The target is a hydrogenase expression/formation protein, and the binder is a nanobody. The site spans a helix, a strand and nearby loops.

Target sequence: MSKAIKRLTNDLGYPLLDAASYDDFASAKGERVVFLTGDPVKNLETDDVAAILPELVQAFQYRFKPAVVDRAIEQSLRERYDVWPTPSLLFLRDGALIGAVPKVREWPDYLSEIKSILDRPQPATAQ

Starting nanobody: ELQLVESGGGLVQAGGSLTVSCAASGFTVSPYSDGWSRQAPGKERELVAYISHIGIIVYEDTVKGRFTISRDNAKNTLYLQMNSLKPEDTAMYYCARQDYDRGSKTYWGQGTQVTVSG

Structure prediction before any mutation:
Amino acid sequence: MSKAIKRLTNDLGYPLLDAASYDDFASAKGERVVFLTGDPVKNLETDDVAAILPELVQAFQYRFKPAVVDRAIEQSLRERYDVWPTPSLLFLRDGALIGAVPKVREWPDYLSEIKSILDRPQPATAQ
Amino acid sequence: ELQLVESGGGLVQAGGSLTVSCAASGFTVSPYSDGWSRQAPGKERELVAYISHIGIIVYEDTVKGRFTISRDNAKNTLYLQMNSLKPEDTAMYYCARQDYDRGSKTYWGQGTQVTVSG
Repeated sequence: MSKAIKRLTNDLGYPLLDAASYDDFASAKGERVVFLTGDPVKNLETDDVAAILPELVQAFQYRFKPAVVDRAIEQSLRERYDVWPTPSLLFLRDGALIGAVPKVREWPDYLSEIKSILDRPQPATAQ
Repeated sequence: ELQLVESGGGLVQAGGSLTVSCAASGFTVSPYSDGWSRQAPGKERELVAYISHIGIIVYEDTVKGRFTISRDNAKNTLYLQMNSLKPEDTAMYYCARQDYDRGSKTYWGQGTQVTVSG
């Protein structure tokens, strides 16, 4: 893991999710963000996302809880959610993927895109 | 259910231009993101261009300035305009749409072949 990713898990206490811990974290009630880092050699943007993620959590007043995905389960999660690139931030609500932000963004675009994801209405329930 | 059908692929000379299209049929009521990916033989599928659910556009570095993604909502059609084509752009081009209704689903087209000679 890069120094920026180690800061998330070691200094900021973000969970590093593996095969045993992922489902408990992701299925919990409320909103979650899981960080799929990708291969640091291939994904030059990974450290940029790692640097910005704590600021996003703070900007949204800890509405969503962050975690980092262990590379060992990354491919299975990409297949499970059918997501394309890494690095990606995947937003979950009550165990369901509600949005993804692949690659890196400028700060205003992150705010707009994440706000739109979090504001997504639930499907109407039949009366 | 949503179906995606690509068209417009073909053989083109290096330095030439080509537009591929992706017609979506069926309906998605949720916000969605659209994109183009490509896969050359023996290589991984790679994202080429992407429009987020709020219209933010992202390109892979190797195509910036040459390729343009656009979406015509009235025709429910996604486009990729490819200019200054190189032999390295030869690949099967796939469109995709991801919606987030009930746990997310990505719909993929069957692909259209782009072959750049030179």

Numbering is sequential along each chain, with no antibody scheme. Initially, the binder's CDR2 loop lies along the target helix from D109 to I117. CDR3 meets the target strand around L97 and, with framework residues, the loop carrying D82 and W84.

The structures are modelled, so every effect on binding is a prediction rather than a measurement. Each design is made from and compared with the template, the best design so far.

## Design 1: I56→N

Is I56→N neutral for binding? No, it is predicted to be detrimental. In CDR2, I56 rests against target D109, whereas the asparagine design cannot be placed reliably. Asparagine is similar in size but polar, so the loss of nonpolar packing may be responsible.

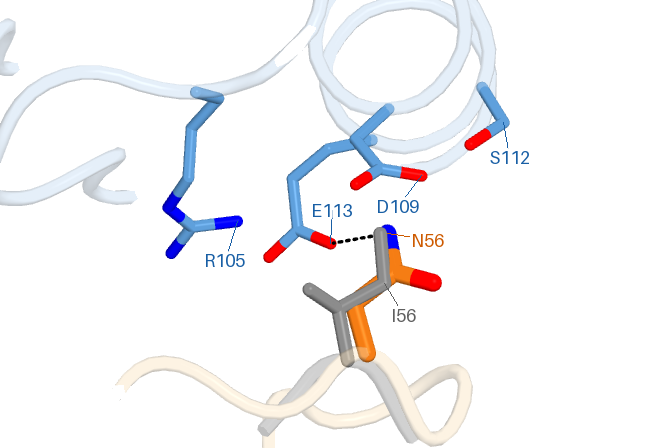
I56→N near target R105, D109, S112 and E113, with the old side chain gray, the new one orange and target residues blue. Only one of the repeated predictions is pictured each time, with dashes for its possible hydrogen bonds; the text goes by what most predictions agree on, which may be fewer bonds.

## Design 2: T106→H

Does binding go down after T106→H? Yes, predicted binding falls. In CDR3, T106 touches target D82 and hydrogen-bonds to its backbone. Histidine yields no dependable binding arrangement, perhaps because its ring fits poorly where a compact, branched side chain sat.

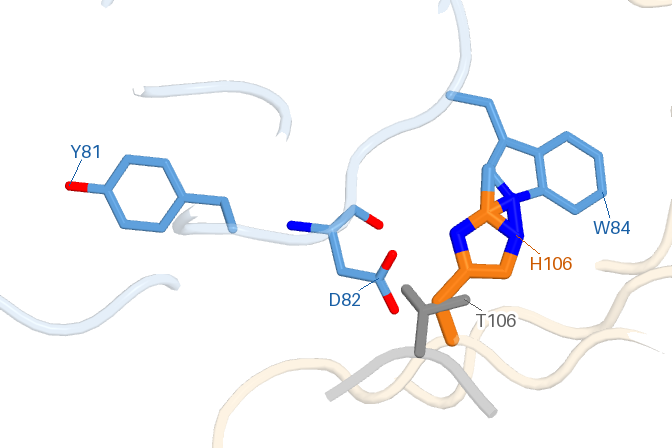
T106→H beside target Y81, D82 and W84.

## Design 3: H53→S/Y100→F

Is H53→S/Y100→F cause for concern? No, it is expected to enhance binding, and this becomes the template. In CDR2, H53 contacts target E113 and I117 and hydrogen-bonds to S116; the smaller serine bonds to target R120 instead. In CDR3, F100 keeps tyrosine's contacts with target L97, I98, G99 and R120 and adds A100. Dropping the hydroxyl may suit this nonpolar strand, but either substitution could supply the gain.

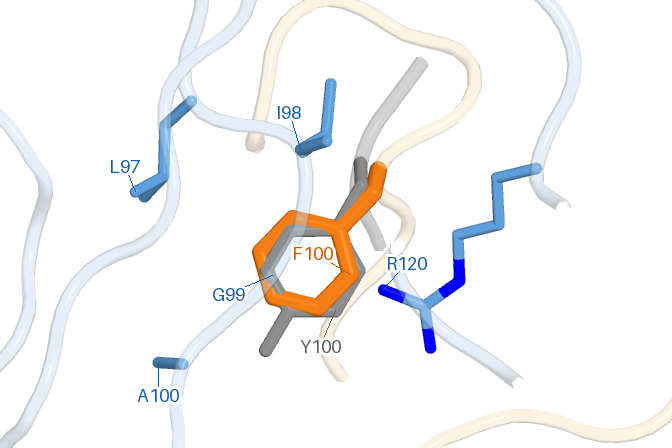
Y100→F against target L97, I98, G99, A100 and R120.

## Design 4: S104→Q/T106→Y

Does S104→Q/T106→Y raise, lower or preserve binding? It lowers predicted binding sharply. The template's S104 lies against target L97, and its T106 against target D82. Enlarging both CDR3 residues leaves the complex uncertain. Crowding is plausible, though neither substitution can be blamed alone.

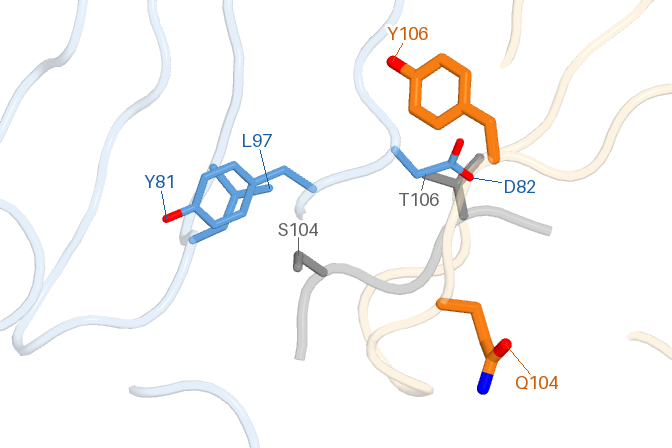
S104→Q/T106→Y near target Y81, D82 and L97.

## Design 5: A96→F/R102→D

Is it true that A96→F/R102→D binds less well than the template? True, far less well in the model. In CDR3, A96 only grazes target W84, and the binder's R102 has no lasting partner. The new design has no reliable placement. Added bulk or reversed charge could matter, but these sparse contacts do not settle the cause.

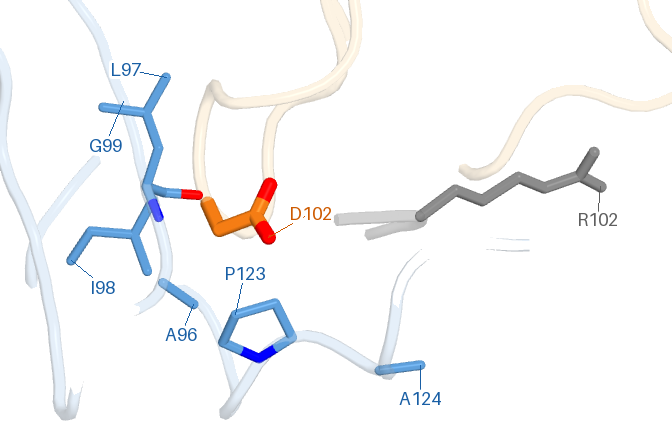
R102→D laid onto the template's pose, near target A96, L97, I98, G99, P123 and A124.

## Design 6: I56→R/D101→Y

Is I56→R/D101→Y a neutral change? No, it is predicted to be very harmful. Binder I56 sits against target D109 and E113, while D101 in CDR3 brushes target A124. Arginine might seem suited to that acidic helix, yet no convincing complex emerges. Lost isoleucine packing may contribute, although the tyrosine could also be responsible.

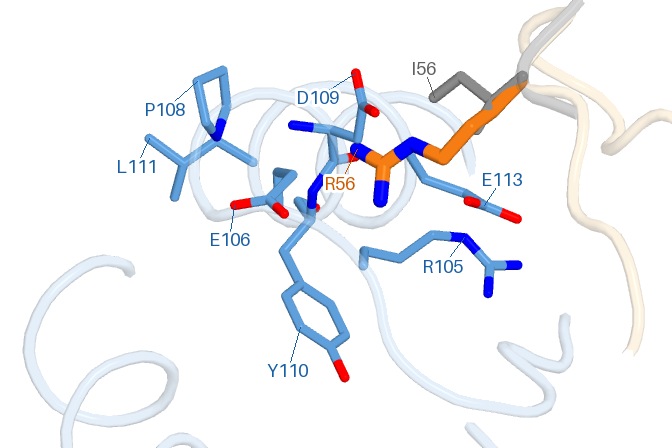
I56→R laid onto the template's pose, with target residues including R105, E106, D109 and E113.

## Design 7: P31→F

After P31→F, does binding go down? No, predicted binding goes up, and the substitution is carried forward. In CDR1, proline makes no consistent contact, while phenylalanine reaches target I117 and R120, probably covering nonpolar surface there.

Other contacts shift too. Target R120 loses its hydrogen bond with binder S53 and its packing with F100, but gains a salt bridge with binder D101 and a hydrogen bond to the F100 backbone. Binder Q98 bonds to the backbone of target D82, and binder D61 no longer sits near the like-charged target E45.

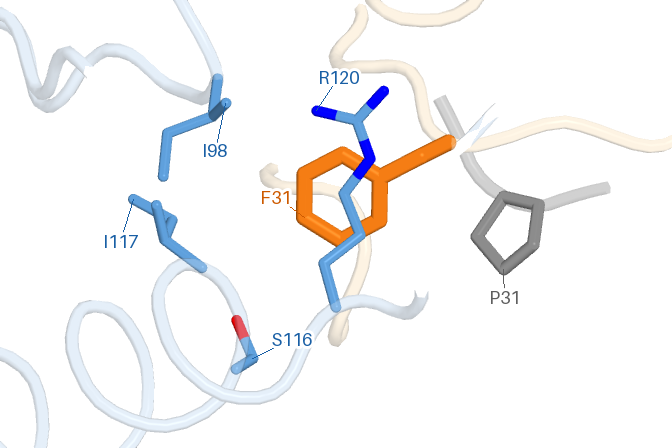
P31→F near target I98, S116, I117 and R120, with the old binder laid onto the new pose.

## Design 8: F100→L

Is F100→L cause for concern? Yes, binding is predicted to worsen greatly. Binder F100 covers the target strand from L97 to A100, and its backbone bonds to target R120. With leucine, the binder's position becomes uncertain. Being hydrophobic seems insufficient here; the ring's broad, flat face probably matters.

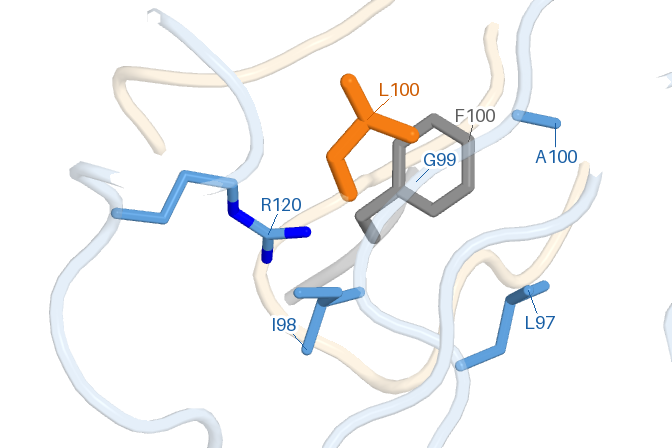
F100→L beside target L97, I98, G99, A100 and R120.

## Design 9: K105→Q

Does K105→Q raise, lower or preserve binding? It lowers computed binding. In CDR3, K105 only skims target D82, and glutamine has no persistent contact. So faint a contact explains little, though lysine's positive charge may offer some attraction to the aspartate.

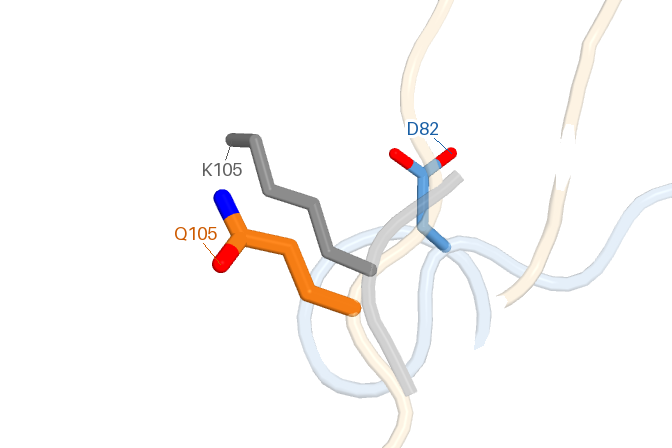
K105→Q near target D82.

## Design 10: S104→L

Is it true that S104→L weakens binding? True, and the predicted loss is large. Binder S104 rests on target L97, which might seem a natural partner for another leucine. Yet the model finds no trustworthy fit, suggesting too little room for a larger side chain.

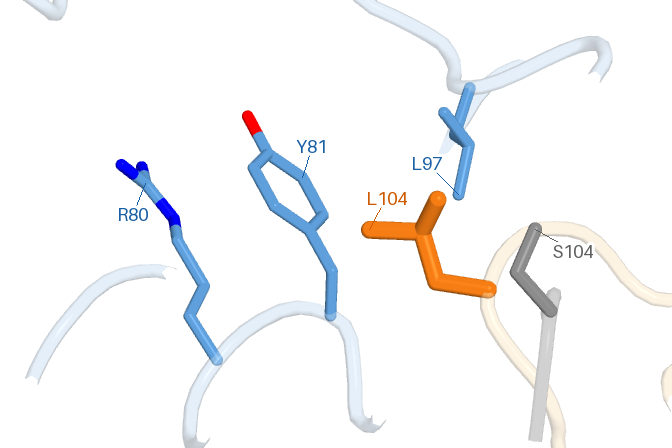
S104→L beside target R80, Y81 and L97.

## Design 11: I56→Y

Is I56→Y neutral as far as binding goes? No, it is strongly detrimental in the model. Binder I56 touches target D109, while the tyrosine design has no well-defined placement. Together with the asparagine result, this suggests a preference for a moderately sized aliphatic side chain.

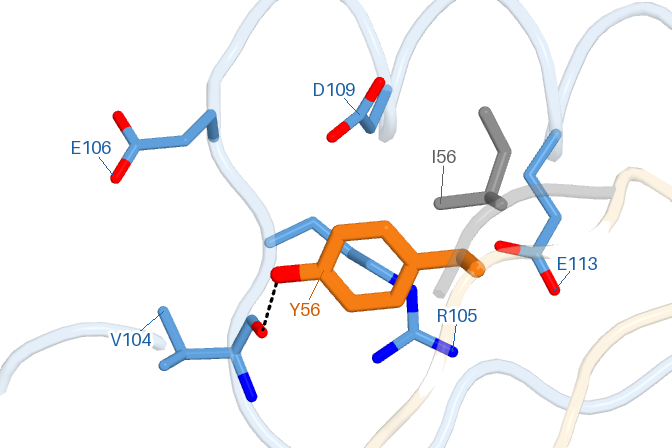
I56→Y near target V104, R105, E106, D109 and E113.

## Design 12: S104→A

Does binding drop with S104→A? No, it is predicted to rise, and alanine joins the template. Both side chains sit against target L97, so the contacts alone do not explain the gain. Alanine plausibly offers a nonpolar surface without the bulk of leucine or glutamine.

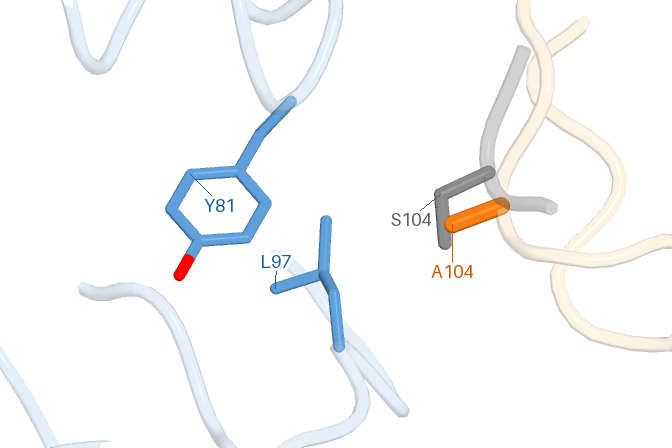
S104→A beside target Y81 and L97.

## Design 13: I54→Y/D101→R

Is I54→Y/D101→R cause for concern? Yes, much weaker binding is expected. In CDR2, I54 lies across target S112, E113 and S116, while binder D101 forms a salt bridge with target R120. The altered binder cannot be positioned with confidence. Arginine could repel R120 and tyrosine could crowd the helix, but their effects cannot be separated.

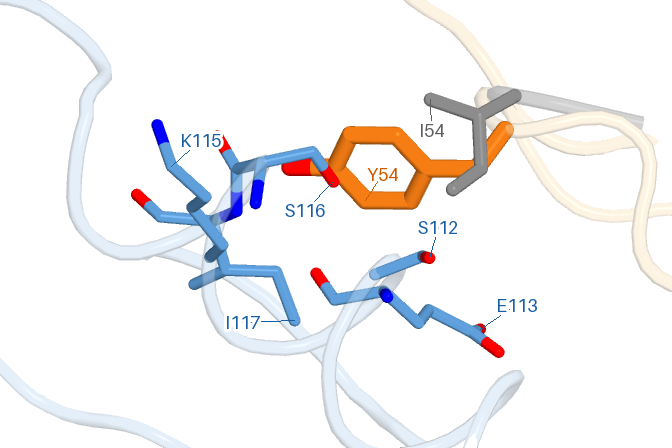
I54→Y laid onto the template's pose, near target S112, E113, K115, S116 and I117.

## Design 14: T106→I

Does T106→I raise, lower or preserve binding? It raises predicted binding, giving a new template. Threonine touches target D82 and bonds to its backbone. Isoleucine bonds to D82 through its own backbone and extends the packing to target V83 and W84. It branches like threonine but is nonpolar, which may suit this loop better than a histidine or tyrosine ring.

Binder L47, Y50 and A96 also settle against target W84, while binder W108 loses that contact and Q98 loses a hydrogen bond to the backbone of target Y81.

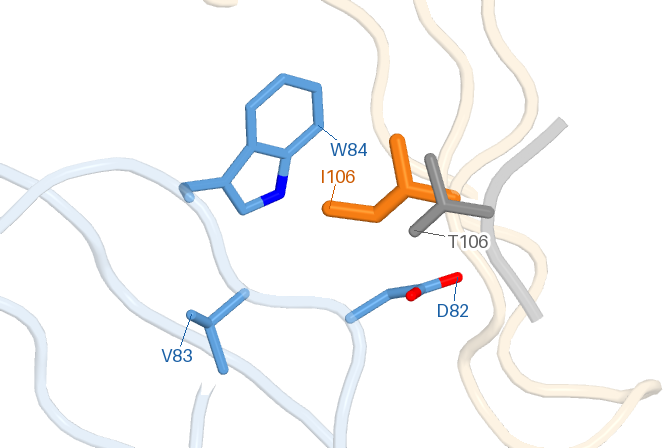
T106→I against target D82, V83 and W84.

## Design 15: F31→D/Y50→N

Is it true that F31→D/Y50→N binds less well than the template? True, predicted binding is far poorer. Binder F31 contacts target S116, I117 and R120, and Y50 in CDR2 meets target W84 and P102. With smaller polar residues at both positions, no credible complex appears. Lost aromatic packing is a likely cause, though each position's share is unknown.

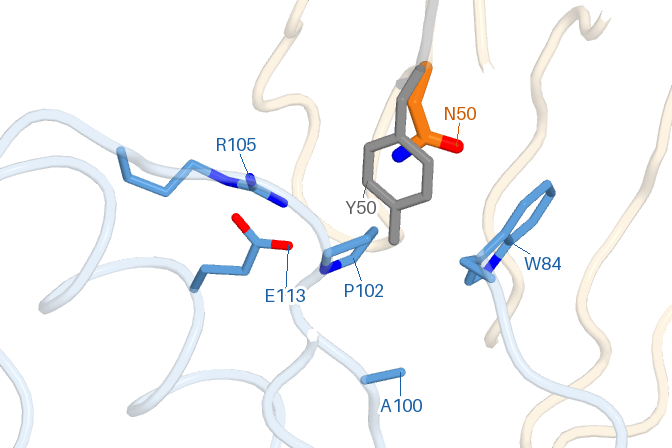
Y50→N laid onto the template's pose, near target W84, A100, P102, R105 and E113.

## What the predictions favor

Design 14 ranks best overall, with far better predicted binding than the start and a confidently modelled interface. It carries P31→F/H53→S/Y100→F/S104→A/T106→I.

Its sequence: ELQLVESGGGLVQAGGSLTVSCAASGFTVSFYSDGWSRQAPGKERELVAYISSIGIIVYEDTVKGRFTISRDNAKNTLYLQMNSLKPEDTAMYYCARQDFDRGAKIYWGQGTQVTVSG

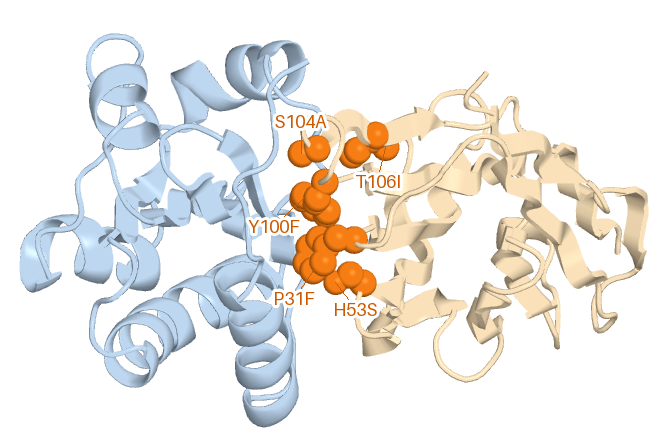
The whole final complex, with the target pale blue, the binder pale orange and side chains that differ from the start as orange spheres.

The predictions favor nonpolar side chains sized to each part of the site. On the binder, that means an aromatic ring at 31 against target I117 and R120, and another at 100 along the target strand. Position 104 does best with a small alanine beside target L97. Isoleucine suits binder position 106, by target W84, and position 56, by target D109.

Binder L47, Y50 and A96 add packing around target W84, and binder I54 covers the helix, though none is tested alone. Polar contacts complete the modelled interface, with binder Q98 bonding to target D82 and W84, and binder D101 pairing with target R120. Lysine is preferred over glutamine at binder position 105.

The predictions argue against bulk at binder position 104, histidine at 106, asparagine or tyrosine at 56, and leucine at 100. Paired substitutions also caution, less directly, against reversing the charge at 101 or 102, enlarging 54 or 96, and removing the rings at 31 and 50.